# Refining a minibinder against Hcp

The starting design is a 94-residue helical minibinder set against Hcp, the tube protein of the type VI secretion system in Pseudomonadota.

Target sequence: MKPVSTCLLNIATASTLLLTPLASHAAVDMFLLLDGIRGETLDDSYNKEGGIDILAWSEGLSQSGTTHLGGAGGAGRSNVQDLSITKYMDSSSPALRLLVANGQNIETATLIVRKAGGNQLEYFRIDLKNIIVTSVSAGGSGGEDRLTENVSLNFSEVTWTYTPSDREGNALTPISVGWNIAENKEI

Starting binder: DLREFVEAFAQFMNVFIFVLQAKSGKSSPRLRRQARRMARRLRDNGPEEIIDRLRRIANGDGDDDDRRRRRFAREFAFIMEHMQEFIQEFLDEE

Computed backbone of the complex, before any changes:
């Protein structure tokens, strides 16, 4: 009859080893680049550009019932000319609040959605033109001793660039589609 | 009118971003449940009909022979199909 303690140790050891190689594989990173406005990302690719770390989509100011779920809710109409995001409060926060108050345009912005890990494929790049910050509102705690805020942007042009990947995670040829909202036509 | 398709694409994109966040190793159970609700709602609202309409425009069906409009439709349909497949894989994981 085998000792029970030996069997328990073998089971625990095997479970621990199975989980080690997959750390961080499912993570995604999201960044916002706003012309003339610097954030605080520590990402190697976007630190020098003053990128802003993005936590989640949000539905602007209208969906109080969804904030307890840790992200933007899907109630109400999605509008292609509006983008709502959740971010930690950072060095960009005072500038964003000033832009709400004065209505001044930002010429360009880029949102990046990137696969984390060793082969950091950018799934999407979203390029925006003629941006107005329509609202900034304080969120609750982000669960990490940092305050969050929701930011809503309005814009006149958008271009989505999608990058598919092969089975090994290598980038394939990107595909872009653009829309001019002000003129209601494709770019 | 192509505006309808751009608005549908924005809805797909919103769901896709939530699904990407939910698949992150840092996601909360609440975020994962919300992403599943959003993905199911998108699926139930007939996304295949929008994609099929784009494919018909891309193939020149109907009266529209505008080359730019056909290219636009082809590229939107391609992206929307890829997002839909990714969203469906997320739904199938449980």
């Amino acid at each position: 009859m085998k000792p029970v303690s030996t069997c328990l140790l073998n089971i625990a050891t095997a479970s621990t080893l199975l989980l080690t190689p997959l750390a961080s594989h499912a993570a995604v990173d999201m960044f916002l680049l706003l012309d003339g406005i610097r954030g605080e990302t520590l990402d190697d690719s976007y630190n020098k550009e003053g990128g802003i770390d993005i936590l989640a989509w949000s539905e602007g100011l209208s969906q109080s019932g969804t904030t307890h779920l840790g992200g933007a809710g899907g109630a109400g109409r999605s509008n292609v000319q509006d983008l709502s995001i959740t971010k930690y409060m950072d060095s960009s926060s005072p500038a964003l609040r000033l832009l709400v108050a004065n209505g001044q345009n930002i010429e360009t912005a880029t949102l990046i959605v990137r696969k984390a890990g060793g082969n950091q494929l950018e799934y999407f790049r979203i390029d925006l033109k003629n941006i107005i910050v329509t609202s900034v509102s304080a969120g609750g705690s982000g669960g990490e001793d940092r305050l969050t805020e929701n930011v809503s942007l309005n814009f006149s042009e958008v271009t989505w660039t999608y990058t598919p990947s092969d089975r090994e995670g290598n980038a394939l040829t990107p595909i872009s589609v653009g829309w001019n909202i002000a003129e209601n036509k494709e770019i | 009118d192509l505006r309808e398709f751009v608005e549908a694409f924005a809805q797909f994109m919103n769901v896709f971003i939530f699904v990407l966040q939910a698949k992150s190793g840092k996601s909360s159970p609440r975020l994962r449940r919300q992403a599943r609700r959003m993905a199911r709602r998108l699926r139930d609202n007939g996304p295949e009909e929008i994609i099929d309409r784009l494919r018909r425009i891309a193939n020149g069906d109907g009266d529209d022979d505008d080359r730019r409009r056909r290219r636009f439709a082809r590229e939107f349909a391609f992206i929307m199909e890829h997002m839909q497949e990714f969203i469906q894989e997320f739904l199938d994981e449980e």

Helix 1 lays Val6, Phe9, Met13 and Ile17 across hydrophobic target strand residues, including Trp57, Phe124, Trp160 and Trp179. Helix 4 covers the target's Tyr162, Ile175 and Val177. Below, residues belong to the binder unless assigned to the target.

Structures and binding effects alike are computed rather than measured, reflecting how a structure prediction model judges each interface. Each round modifies the working design, the best one so far.

## Round 1: Ile57→Val

Ile57, in helix 3, has no stable target contact. Given valine here, the binder will likely bind about as well, so the starting design stays.

Valine also makes no stable contact, though the pose shifts and Gln21 loses its hydrogen bond to the backbone of target Leu55.

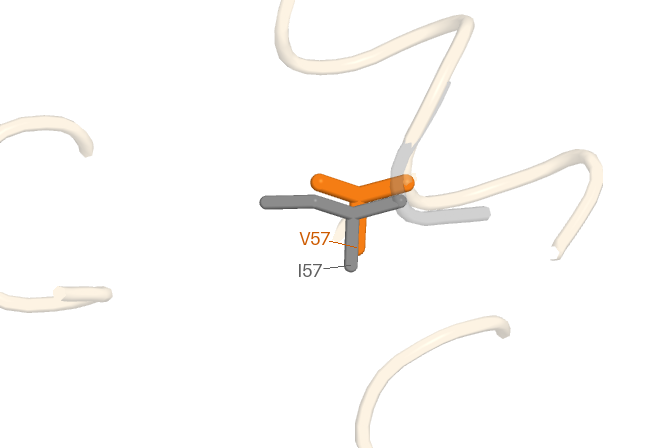
Ile57→Val, old side chain gray and new orange; target residues, blue in other close-ups, are too distant to draw. Here and below, any dashes link polar atoms that lie close in one sampled model; the text counts only contacts that most of the models share.

## Round 2: Arg30→Phe + Phe76→Leu

Arg30 in helix 2 grazes target His68, while Phe76 in helix 4 rests on target Trp160 and Val177. Placed in the working design, the pair shifts predicted binding favorably and is kept.

Phe30 has no stable contact, and Leu76 only brushes target Val177. In the shifted pose, Asn14 hydrogen-bonds to the backbone of target Glu59, and Phe72 reaches target Val177. The smaller leucine may let the helices settle differently, but neither substitution is tested alone.

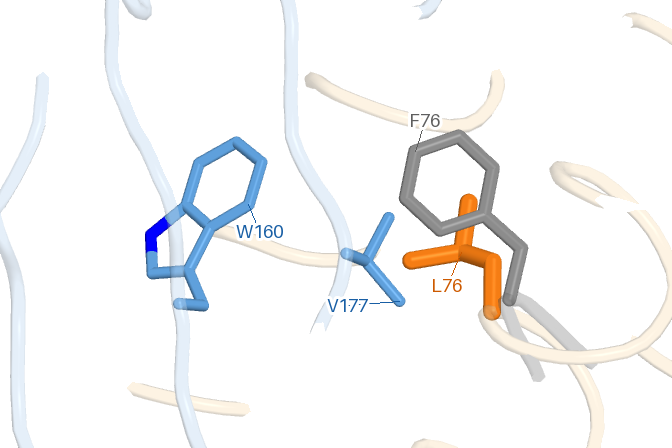
Phe76→Leu with target Trp160 and Val177.

## Round 3: Glu4→Gln + Glu7→Asp + Asn45→Ser + Arg68→Trp

Glu7 forms a salt bridge with target Arg77. Glu4 and Asn45 touch target Val4 and Cys7, respectively, and Arg68 lies near target Lys185. Introduced together, the substitutions severely impair predicted binding and are dropped.

No reliable pose emerges. The shorter aspartate might strain the salt bridge, or the bulky tryptophan might fit poorly.

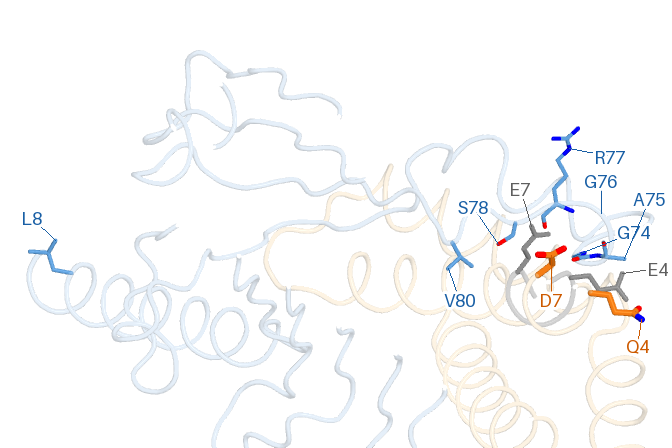
Glu7→Asp and Glu4→Gln with target Arg77, Ser78 and Val80.

## Round 4: Phe78→Glu

Phe78, in helix 4, lies against target Ile175. Swapping in glutamate is expected to make a stronger binder, and it is carried forward.

Glu78 keeps that contact, suggesting that a short run of side-chain carbons suffices while the charged tip can face water. Arg3 also gains a hydrogen bond to target Ser78, and Arg68 settles against target Glu186 and Ile187.

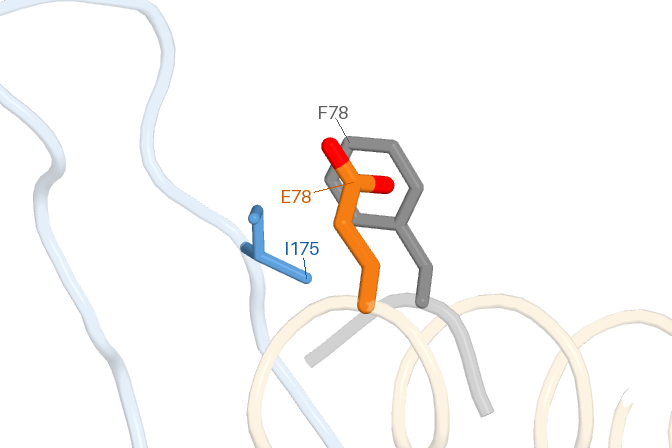
Phe78→Glu beside target Ile175.

## Round 5: Arg3→Glu + Met13→Phe + Arg69→His + Leu76→Lys

Arg3 hydrogen-bonds to target Ser78, and Met13 nestles among target Trp57, Glu59, Phe124 and Trp160. Arg69 skims target Glu186, while Leu76 touches target Val177. For predicted binding, this set is very harmful and is discarded.

The binder cannot be placed confidently. A rigid ring at position 13 or a charge beside target Val177 could disrupt hydrophobic packing.

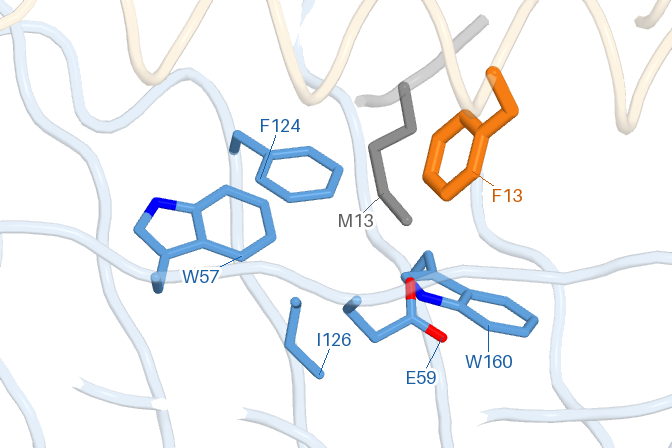
Met13→Phe among target Trp57, Phe124 and Trp160.

## Round 6: Gln11→Val + Ile50→Arg

Gln11 in helix 1 touches target Leu61, while Ile50 in helix 3 has no regular target partner. With this pair, modelled binding holds steady, and the working design is unchanged.

The pose shifts, Val11 meets target Leu69, and Arg3 loses its bond to target Ser78. Arg50 makes no lasting contact, which may explain why its charge is tolerated.

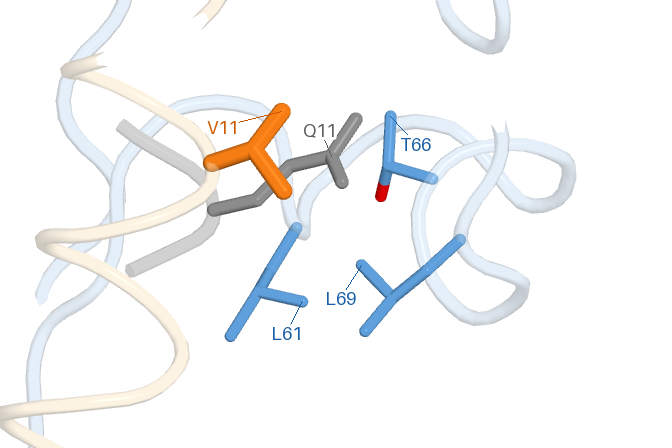
Gln11→Val with target Leu61, Thr66 and Leu69.

## Round 7: Met13→Arg

Met13 sits among the target's Trp57, Glu59, Phe124 and Trp160. If given arginine here, the binder will likely bind much the same, so methionine stays.

In a shifted pose, Arg13 retains target Trp57 and Phe124, and Phe18 gains target Leu61. Arginine's long, flexible chain may partly mimic methionine.

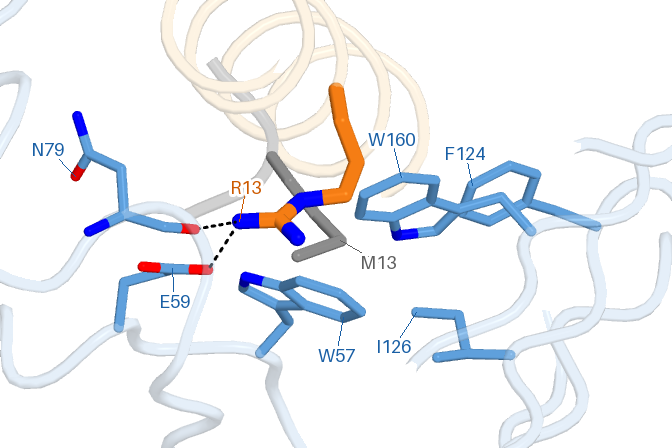
Met13→Arg with target Trp57, Glu59, Phe124 and Trp160.

## Round 8: Arg3→Tyr + Phe16→Met + Ile17→Glu + Ser24→Lys

Arg3 bonds to target Ser78, Phe16 touches target Tyr162, Ile17 meets target Trp57 and Val113, and Ser24 rests on target Ala27. In the working design, these substitutions shift predicted binding unfavorably and are not kept.

Tyr3 touches target Trp179 but lacks the hydrogen bond, and Met16 has no stable partner. Glu17 and Lys24 bond to the target backbone at Trp57 and Leu55, respectively. These bonds may not repay the lost hydrophobic contacts, including that with target Val113.

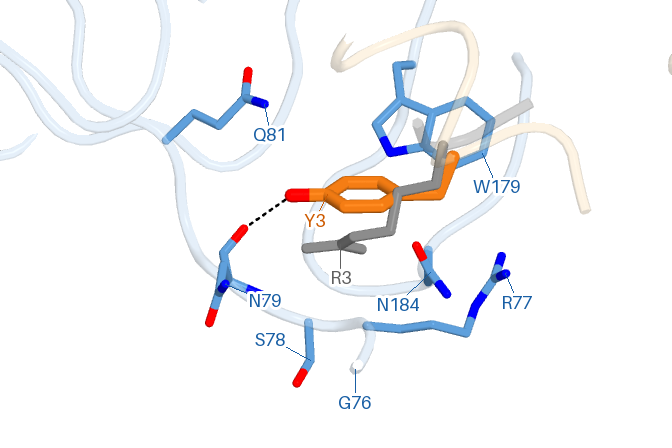
Arg3→Tyr with target Ser78, Trp179 and Asn184.

## Round 9: Arg3→Gln + Ser24→Gly + Asn45→Ala + Ile57→Val

Arg3 contacts target Ser78, Trp179 and Asn184, and the loop residue Ser24 touches target Ala27. Asn45 and Ile57 lack stable target contacts. Introduced together, the four improve predicted binding and join the working design.

Gln3 hydrogen-bonds to target Asn184, Gly24 only grazes target Ala27, and Ala45 and Val57 remain unengaged. Pairing two neutral amides is a plausible benefit, though Gln3's share cannot be separated from the rest.

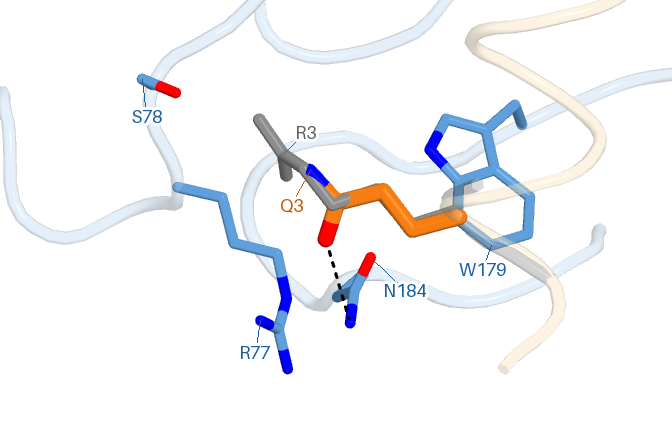
Arg3→Gln with target Ser78, Trp179 and Asn184, the old binder overlaid on the new pose.

## Round 10: Val6→Tyr

Val6, in helix 1, fits against target Trp160 and Trp179. Swapping in tyrosine is expected to leave a far weaker binder, so valine stays.

Tyr6 keeps both contacts, adds target Val158 and hydrogen-bonds to target Glu59, but Phe9 loses target Phe124. The large ring may disturb neighboring packing, a reminder that extra contacts need not mean a better fit.

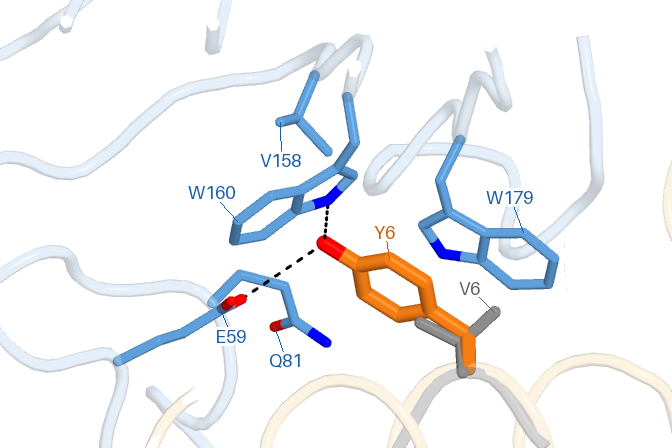
Val6→Tyr with target Glu59, Val158, Trp160 and Trp179.

## Round 11: Val6→Ser + Ala45→Gly + Ile50→Val + Glu75→Ile

Val6 touches the same target tryptophans and Glu75 meets target Ile175, while Ala45 and Ile50 have no steady partners there. For binding, the combination is predicted to be very harmful and is rejected.

There is no dependable pose to inspect. Serine may be too small and polar for the aromatic patch, and glycine may loosen helix 2.

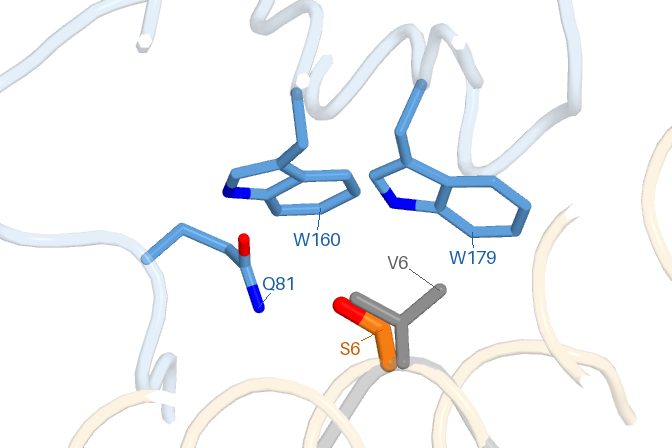
Val6→Ser, overlaid on the earlier pose, with target Trp160 and Trp179.

## Round 12: Lys26→Leu + Arg41→Ala + Ala45→Met + Ile79→Leu

Ile79 in helix 4 spans target Tyr162, Ile175 and Val177. Lys26 brushes target His25, Arg41 skims target Asn10 and Ile11, and Ala45 is unengaged. With these substitutions, modelled binding drops sharply, and none is kept.

The pose shifts: Leu26 finds target Leu55, but Leu79 loses target Ile175, Val6 loses target Trp160, and Phe9 loses target Phe124. Poorer packing across the strands is a likely cause.

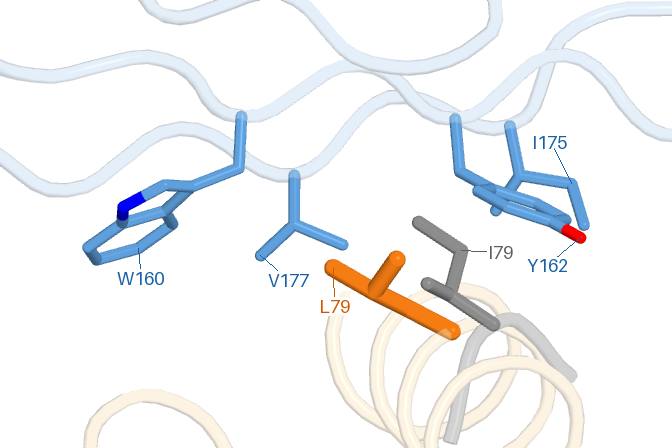
Ile79→Leu with target Tyr162, Ile175 and Val177.

## Round 13: Ala10→Ile + Gln11→Val

In helix 1, Ala10 just reaches target Val80, and Gln11 bonds to the backbone of target Leu9. Given this pair, the binder will likely bind about equally well, so the working design stands.

Ile10 contacts target Glu59, Leu61, Val80 and Trp160, and Val11 meets target Ile11. The added packing may merely offset the lost hydrogen bond.

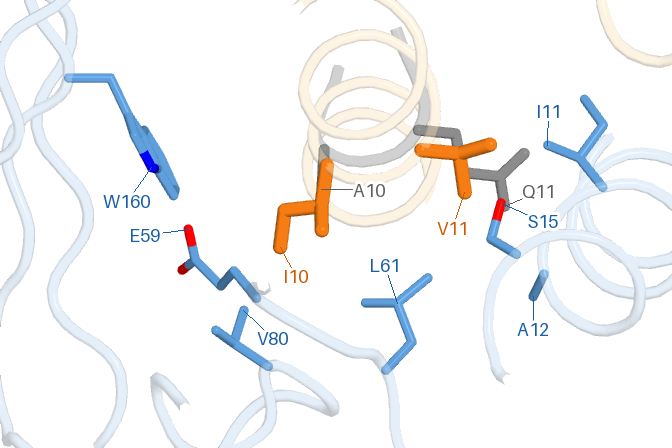
Ala10→Ile and Gln11→Val with target Ile11, Leu61, Val80 and Trp160.

## Round 14: Phe16→Met

Phe16, in helix 1, leans on target Tyr162. Placed in the working design, methionine leaves predicted binding roughly where it was and is not adopted.

As the pose shifts, Met16 and Leu20 take up target Phe124 while Phe9 releases it. One hydrophobic arrangement seems to replace another.

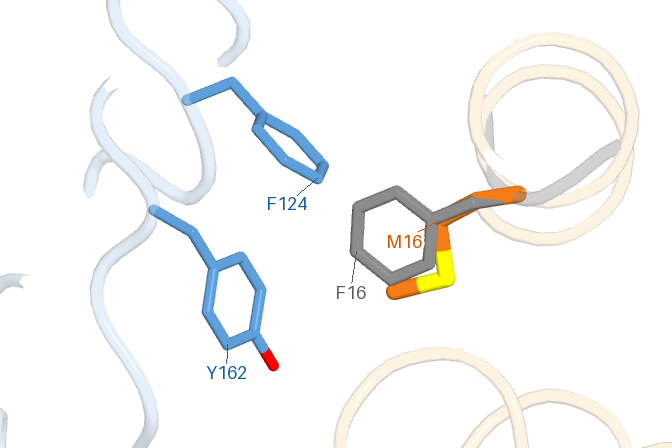
Phe16→Met with target Phe124 and Tyr162, the old binder overlaid on the new pose.

## Round 15: Met38→Arg

Met38, in helix 2, lightly touches target Ile11. Introduced here, arginine has little effect on predicted binding and is not retained.

Arg38 forms a salt bridge with target Glu59, but the pose moves and Phe9, Phe16 and Leu20 lose aromatic target partners. Gain and loss may cancel.

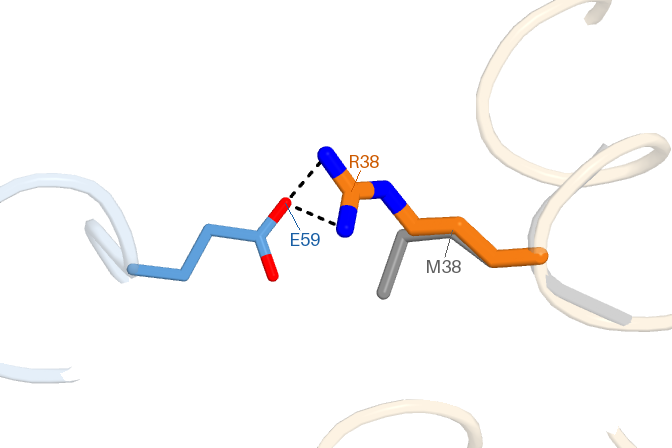
Met38→Arg with target Glu59, the old binder overlaid on the new pose.

## Round 16: Glu7→Ser + Phe9→Tyr + Arg68→Leu + Glu78→Met

Glu7 touches target Val80, and Phe9 lies on target Phe124 and Trp160. Arg68 meets target Glu186 and Ile187, and Glu78 meets target Ile175. Swapping in all four is expected to give a far weaker binder, so they are set aside.

The pose is uncertain. Burying tyrosine's hydroxyl among aromatic rings could be costly, as could removing arginine from beside an acidic target residue.

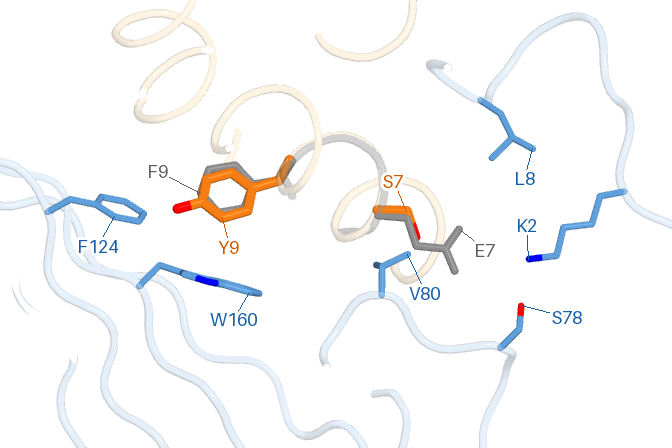
Glu7→Ser and Phe9→Tyr, overlaid on the earlier pose, with target Val80, Phe124 and Trp160.

## Round 17: Glu4→Asp + Gln21→Arg + Arg53→Ile + Arg68→Ser

Gln21 rests on target Val28, and Arg68 on target Glu186 and Ile187. Glu4 and Arg53 have no consistent target contacts. For modelled binding, this set is very harmful and is left out.

No trustworthy pose shows why. Arginine may fit poorly beside target Val28, and serine is probably too short to replace Arg68's contacts.

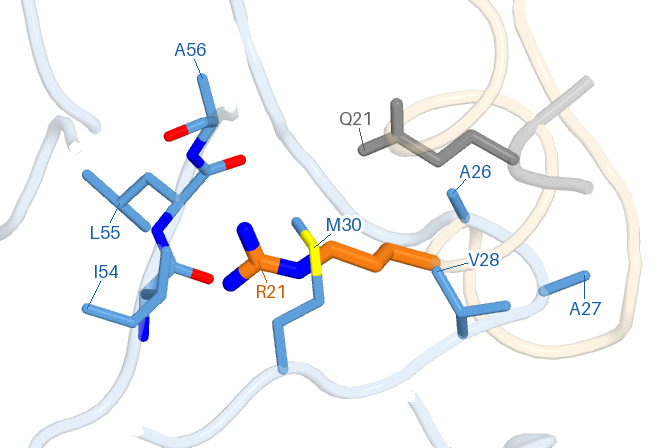
Gln21→Arg, overlaid on the earlier pose, with target Val28, Met30 and Leu55.

## The resulting design

The best design comes from round 9 and is predicted to bind far better than the start, with a confidently modelled interface. It carries Arg3→Gln + Ser24→Gly + Arg30→Phe + Asn45→Ala + Ile57→Val + Phe76→Leu + Phe78→Glu.

Final binder: DLQEFVEAFAQFMNVFIFVLQAKGGKSSPFLRRQARRMARRLRDAGPEEIIDRLRRVANGDGDDDDRRRRRFARELAEIMEHMQEFIQEFLDEE

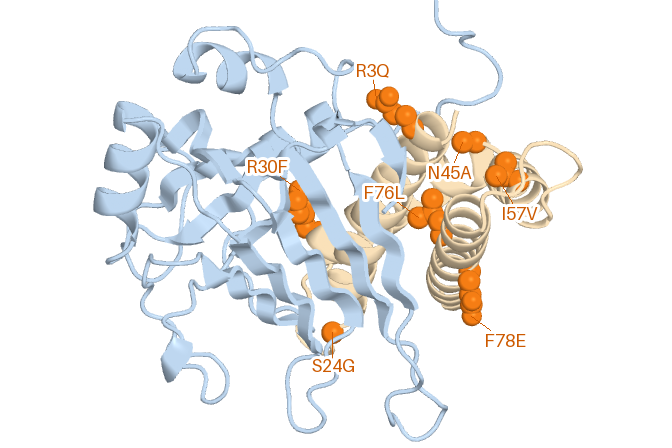
The final complex, target pale blue and binder pale orange, with side chains changed from the start as orange spheres.

## What Hcp wants from a binder

The predictions favor closely fitted hydrophobic side chains over the target's strands. On helix 1, that means compact Val6 against target Trp160 and Trp179, Phe9 and flexible Met13 against target Phe124 and Trp160, and Ile17 against target Val113. On helix 4, Phe72, Leu76 and Ile79 gather around target Val177.

Polar residues suit the margins: glutamate is favored over phenylalanine at position 78, and Gln3 pairs with target Asn184. Position 13 tolerates arginine and position 16 methionine, without predicted gain.

The predictions argue against bulky tyrosine at position 6. Less certainly, because these changes came in groups, they disfavor serine at 6, charge at 17 or 76, and replacing Arg68 or Ile79. New hydrogen bonds and salt bridges appear to offer little when they cost packing on the target's aromatic surface.